The target is an ArnR1-like winged helix-turn-helix domain-containing protein from unclassified Candidatus Bathyarchaeota.

Target sequence: MNRLLKLYRWRETCVHRNVSESFPSSSEKRSRIRLCLDVLRTISRGVAKPTNIMYRSNLSWGTLMRILDLLTEEGLVEFEIIGKRKIYRITRKGLDTLEYYRKIEEIFMSIE

Starting minibinder sequence: PAAIRAAHRSFMSFLRRVGAWIFYDLRRALEEEEEEEEAEEEEEELLEDIRFWEMMMKMAEELFEILEELEEEEEQ

Here is the predicted structure of the unmutated complex.
């Protein structure tokens, strides 16, 4: 009970700041934070080839490469070179990061 | 627990690297503005991205403090 009350008060504070209204929706232009997390989520679902990731994420190739480099540098994804292709997969750190973001996102999406 | 702290550190590191990407693009757009008016639209989009990024940084820090307090209460 005490734990839920603290989370509820934090959520109410965020609502008063109008943060929920600033949080990007699926129909609006995606922020760079959202673009990176969408790619990470796509990889977490088993999409491993960059061309497939690009299609599923609706990104230009240049933007996708920038994001994949960022995620790799942060240790959230890793790749293997099989032949001439890079095959991506999510790391444990990447899964933990997605879960942390999901908690934040869930609070704001439930506000509507 | 210690897993929440590790996840927070990973998320904050991720946010800082995205911030570096945003500010790099902003600096480039400002340098191009003296030559091209189209860069002004990019600058406005980047400023909105920065505003959201700053808000996310602050909220993640506040959430972490709440989660730490909850962990301390469980250890009593």
């Amino acid at each position: 009970m005490n734990r839920l009350l603290k989370l509820y008060r934090w959520r109410e504070t965020c609502v008063h700041r109008n943060v929920s209204e600033s949080f990007p929706s699926s129909s609006e232009k995606r922020s760079r934070i959202r673009l990176c997390l969408d790619v990470l989520r796509t990889i977490s679902r088993g999409v491993a080839k960059p061309t497939n990731i690009m299609y599923r994420s609706n990104l230009s190739w240049g933007t996708l490469m920038r994001i994949l480099d960022l995620l790799t540098e942060e240790g959230l994804v890793e790749f293997e070179i099989i032949g001439k292709r890079k095959i991506y997969r999510i790391t444990r750190k990447g899964l933990d990061t997605l879960e942390y973001y999901r908690k934040i996102e869930e609070i704001f999406m439930s506000i509507e | 627990p210690a897993a929440i702290r590790a996840a927070h550190r990973s998320f904050m590191s991720f946010l800082r690297r995205v911030g570096a990407w945003i500010f790099y693009d902003l600096r480039r757009a400002l340098e191009e503005e003296e030559e091209e008016e189209e860069a002004e639209e990019e600058e406005e989009e980047l400023l909105e991205d920065i505003r959201f990024w700053e808000m996310m940084m602050k909220m993640a820090e506040e959430l972490f403090e709440i989660l730490e307090e909850l962990e301390e209460e469980e250890e009593q």

Every structure here is a computed model, and every binding outcome is a prediction rather than a measurement.

Q: Is any binding benefit predicted from A6R in the binder's first helix?

A: Yes, a predicted benefit. Neither alanine nor arginine keeps a steady contact with the target, so direct contacts do not explain it. Elsewhere, binder F52 and M55 pick up target F108. A6R is carried forward.

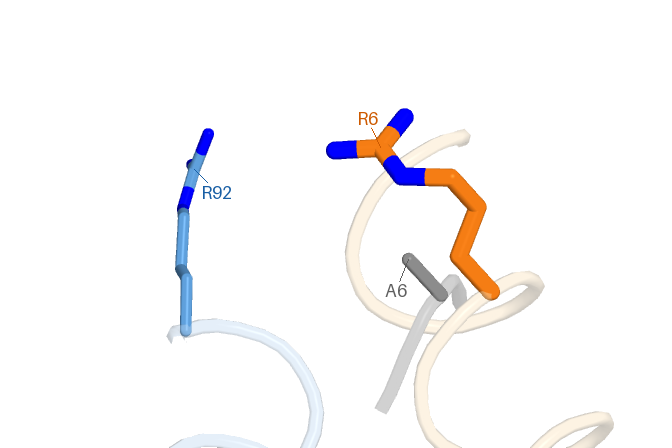
A6R near target R92, with the old side chain gray, the new one orange and target residues blue. Throughout, dashed lines are the polar contacts of just the one model drawn; some don't hold up in repeat predictions, and the text doesn't count them.

Q: Is W21Q a neutral edit as far as predicted binding goes?

A: Yes, neutral in the model, and it is not kept. The first-helix tryptophan rests against target R32, R66 and I67. Glutamine hydrogen-bonds to target R32 and lies against R66 and L70, which may compensate for the missing ring.

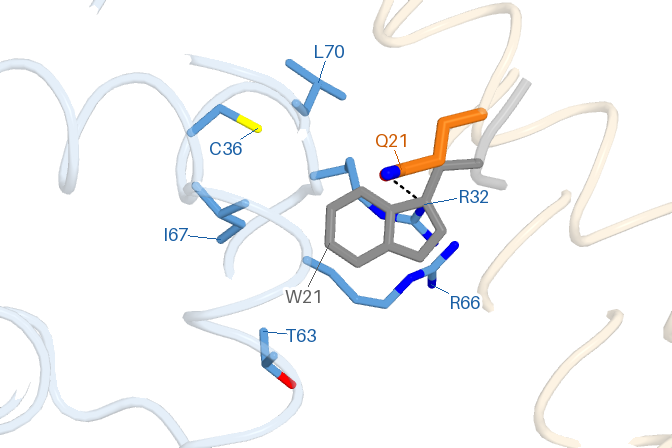
W21Q with target R32, R66, I67 and L70.

Q: How does predicted affinity change with R17W?

A: Predicted affinity falls, so the arginine stays. From the first helix, it touches target L70 and forms salt bridges with target E73 and E74. Tryptophan still reaches these residues and hydrogen-bonds to target E74, but a bulky, uncharged ring probably suits this acidic patch less well.

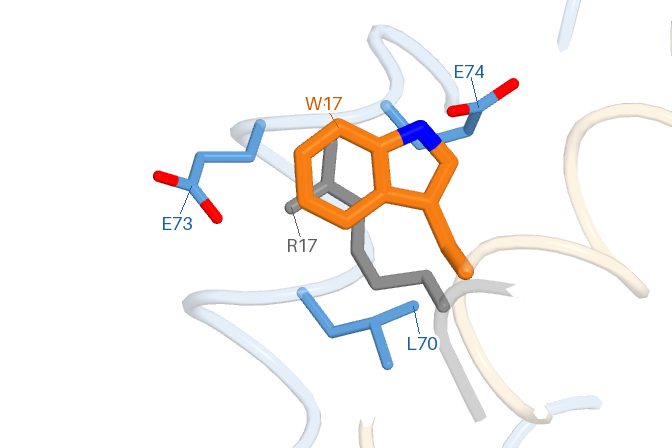
R17W with target L70, E73 and E74.

Q: Could you check whether R17E with K58M gives the target a stronger predicted partner than the best design so far?

A: No, a weaker one is predicted, and both edits are dropped. Glutamate puts negative charge beside target E73 and E74, where arginine makes salt bridges. In the second helix, K58M removes a positive charge near target R17 and adds packing against target W10. Repulsion between the acids is the likelier culprit, though this step does not isolate it.

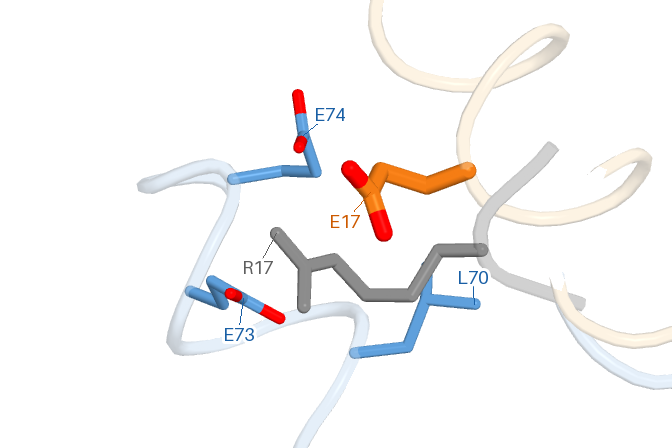
R17E with target L70, E73 and E74.

Q: Any predicted binding benefit from I22P?

A: None. It is a predicted liability and is discarded. Isoleucine and proline both touch target R32, but the hydrogen bonds from binder H8 to target Y100 and from binder S10 to target T97 disappear. Proline cannot donate a backbone hydrogen bond, so it may distort the first helix.

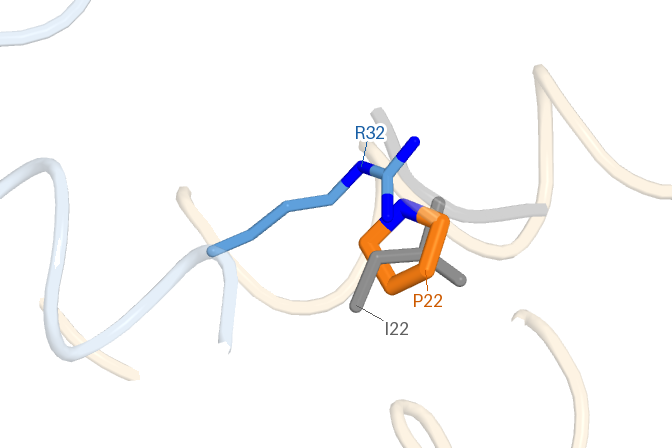
I22P beside target R32.

Q: Is V18L together with F64W neutral for modelled binding?

A: No, the pair is predicted to be very detrimental and is left behind. In the first helix, valine touches target R32, I33 and L70, whereas leucine misses L70. In the second, position 64 hydrogen-bonds to target Y100 through its backbone with either side chain. These modest differences do not explain so large a loss or show which edit causes it.

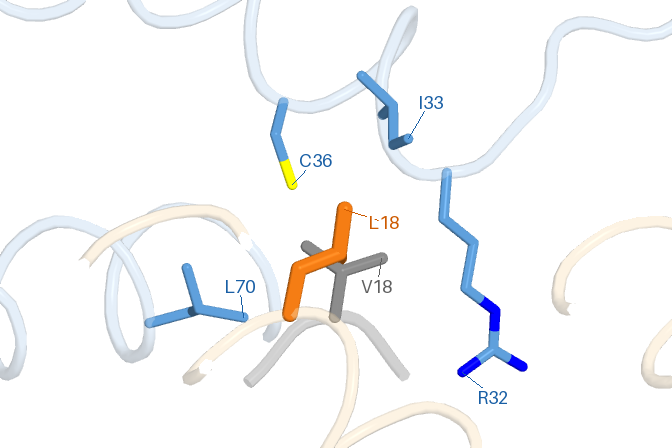
V18L with target R32, I33, C36 and L70.

Q: What happens to predicted affinity with V18I and F52E?

A: Predicted affinity falls, and neither edit is kept. Isoleucine retains valine's contacts and adds target C36. In the second helix, F52 lies against target S31, I33, R34 and F108, while glutamate offers only a hydrogen bond to S31. Lost aromatic packing is a plausible cause, although the edits arrive together.

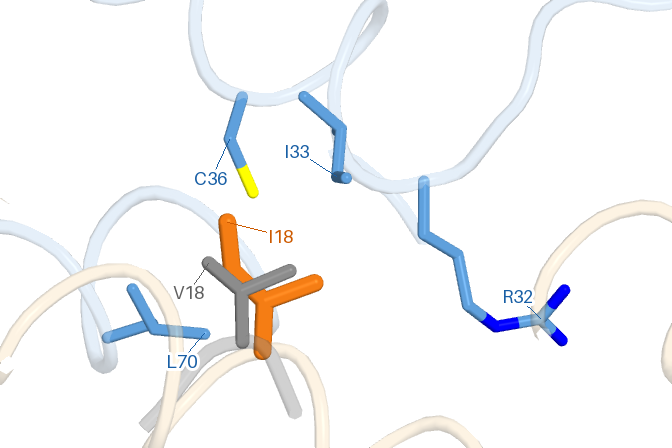
V18I with target R32, I33, C36 and L70.

Q: Is M56S expected to give the target a stronger partner than the best design so far?

A: No, a much weaker one is expected, so methionine stays. It reaches from the second helix into a hydrophobic patch of target I33, Y101, I104 and F108. Short, polar serine only grazes I33 and probably leaves that space unfilled.

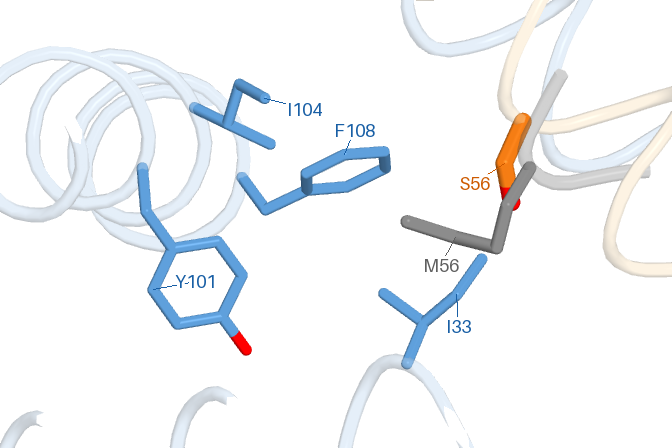
M56S with target I33, Y101, I104 and F108.

Q: Does the model show any binding benefit from F52D with E74A?

A: None. The pair is a large predicted liability and is rejected. Aspartate hydrogen-bonds to target S31 and forms a salt bridge with target R34, but gives up the ring's contacts with target I33 and F108. Near the binder's end, E74A removes a salt bridge to target R3. Either loss could contribute, and the new polar contacts apparently do not compensate.

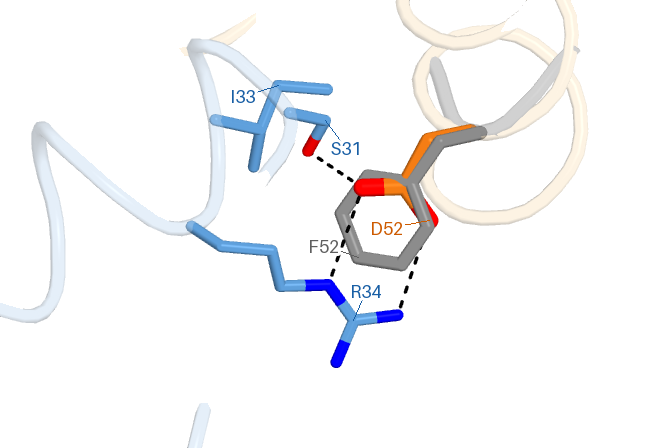
F52D with target S31, I33 and R34, the old binder overlaid on the new pose.

Q: As far as predicted binding goes, is F14H neutral?

A: No, it is strongly detrimental in the model, and phenylalanine stays. This first-helix ring nestles among target C36, L37, L70, L71 and L76. Histidine keeps only C36 and L76, suggesting that a smaller, more polar ring is a poor match for the leucine-rich pocket.

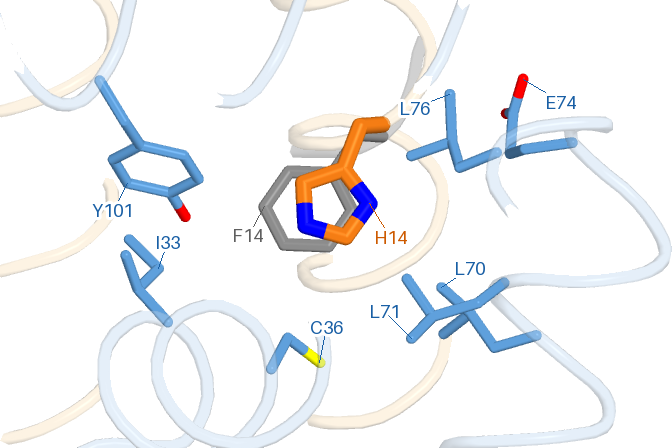
F14H with target C36, L70, L71 and L76.

Q: How does predicted affinity respond to M59E?

A: Predicted affinity falls sharply, and the edit is dropped. The second-helix methionine contacts target C14, I104, I107 and F108. With glutamate, the binder shifts position and only I104 and F108 remain as partners. Burying a charge on this nonpolar surface is probably costly.

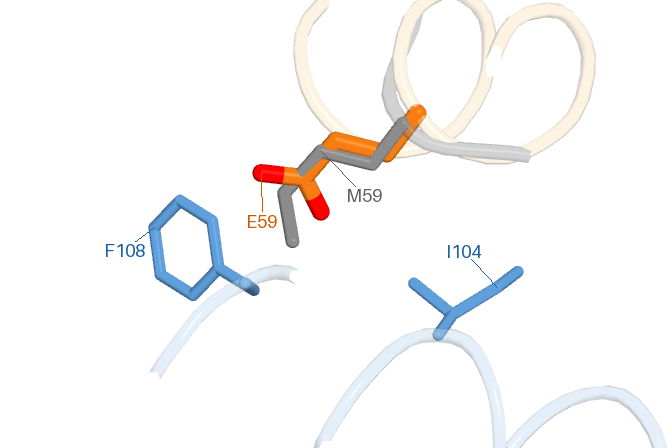
M59E with target I104 and F108, the old binder overlaid on the new pose.

Q: Could you check whether L15W with W21D makes a stronger predicted partner than the best design so far?

A: No, a far weaker one is predicted, and neither edit survives. Beforehand, binder L15 touches target I33, and binder W21 covers target R32, R66 and I67. Afterward the binder cannot be placed reliably, so its new contacts are unknown. Crowding at 15 and lost packing at 21 are only possibilities.

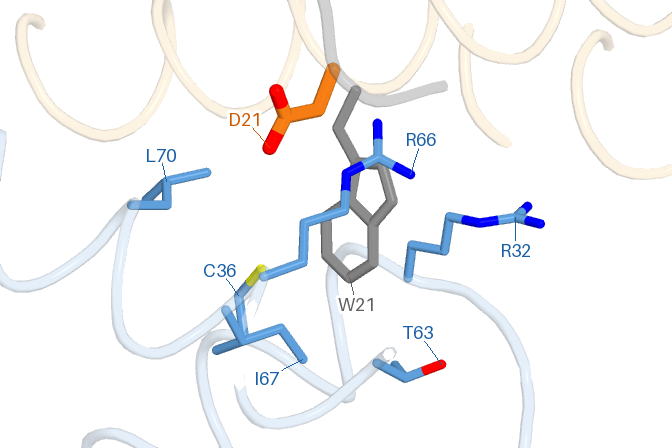
W21D with target R32, R66, I67 and L70.

Q: Any computed binding benefit from V18M with I66A?

A: None. The pair is a predicted liability and is set aside. Methionine keeps target R32 and I33 but trades L70 for C36. In the second helix, I66 rests on target L7 and W10, whereas alanine scarcely reaches L7. The lost hydrophobic coverage may matter, but the two effects cannot be separated.

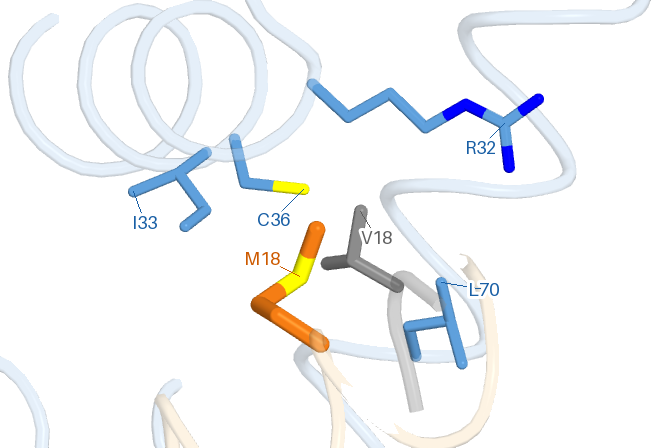
V18M with target R32, I33, C36 and L70.

Q: Is S10A with I22T neutral for predicted binding?

A: No, it is predicted to be beneficial, and both first-helix edits join A6R. Alanine stays against target K93 but loses serine's hydrogen bond to target T97. Threonine only brushes target R32, which isoleucine contacts more fully. Meanwhile, binder R6 gains a salt bridge to target D96, and binder F14 reaches target T97. Alanine's preference for helices might help, but neither edit can take the credit alone, and those new contacts also appear in steps that bring no gain.

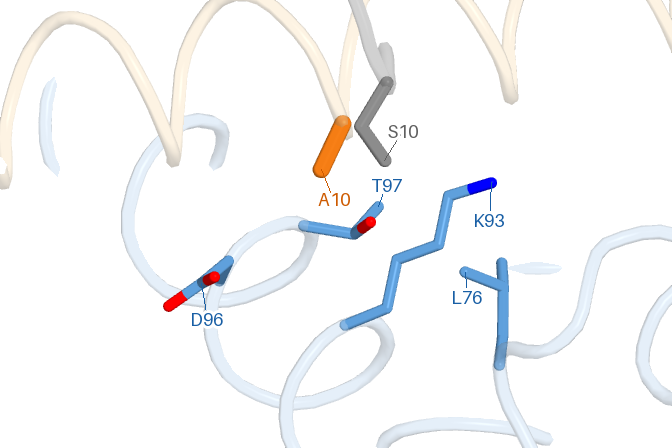
S10A with target L76, K93, D96 and T97.

Q: What change in predicted affinity results from R17A with L63A?

A: Predicted affinity holds steady, and the pair is not adopted. Alanine at 17 loses the salt bridges to target E73 and E74, though it touches target L70 and E74. In the second helix, L63 sits against target W10, K103, I104 and I107, while alanine only skims that region. Binder M56 gains target Y101 and I104, perhaps compensating. The earlier losses at 17 may therefore reflect added bulk or negative charge more than missing salt bridges.

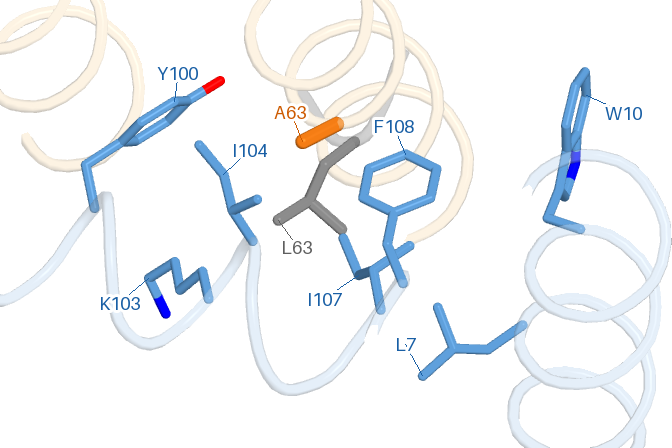
L63A with target W10, K103, I104 and I107.

Q: Does V18I alone give the target a stronger predicted partner than the best design so far?

A: No, an equivalent one is predicted, so valine stays. Isoleucine keeps target I33 and exchanges R32 for C36, while binder T22 gains a hydrogen bond to target R32. This tolerance points to F52E as the trouble in the earlier pairing, although the surrounding design now differs.

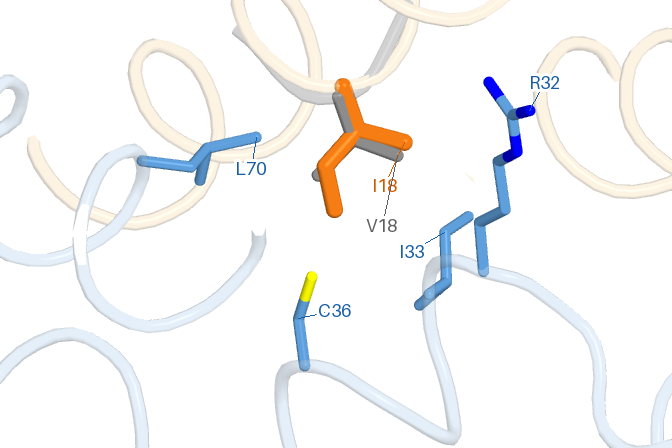
V18I with target R32, I33, C36 and L70.

The best design overall carries A6R, S10A and I22T. Its interface is modelled confidently, and its predicted binding is far better than the starting design's.

Final sequence: PAAIRRAHRAFMSFLRRVGAWTFYDLRRALEEEEEEEEAEEEEEELLEDIRFWEMMMKMAEELFEILEELEEEEEQ

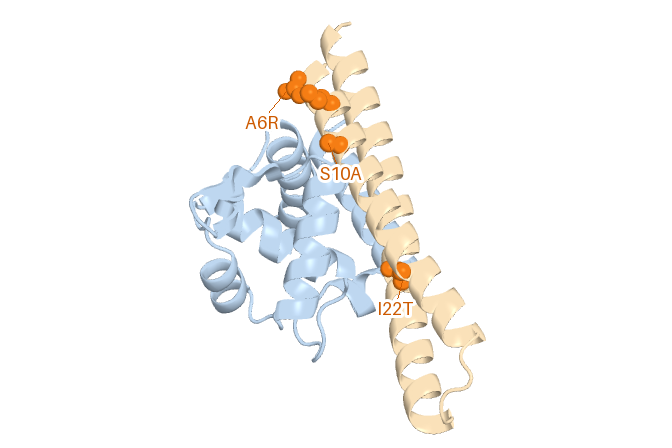
The whole final complex, with the target pale blue, the binder pale orange and side chains that differ from the start as orange spheres.

The predictions favor a binder that covers this target's hydrophobic surface with both helices. The clearest preferences are a nonpolar ring at binder position 14, facing target C36, L37 and L76, and long nonpolar side chains at 56 and 59, around target I33 and F108. Paired edits also suggest keeping an aromatic residue at 52 and, less certainly, isoleucine at 66 and glutamate at 74.

Other binder positions allow more freedom. Position 18 accepts valine or isoleucine, 21 accepts tryptophan or glutamine, and 17 and 63 tolerate alanine together. Arginine is favored at 6, as is alanine at 10 combined with threonine at 22. The predictions argue against polar or charged replacements in the hydrophobic center, proline at 22 and tryptophan at 17. They also suggest avoiding negative charge opposite target E73 and E74.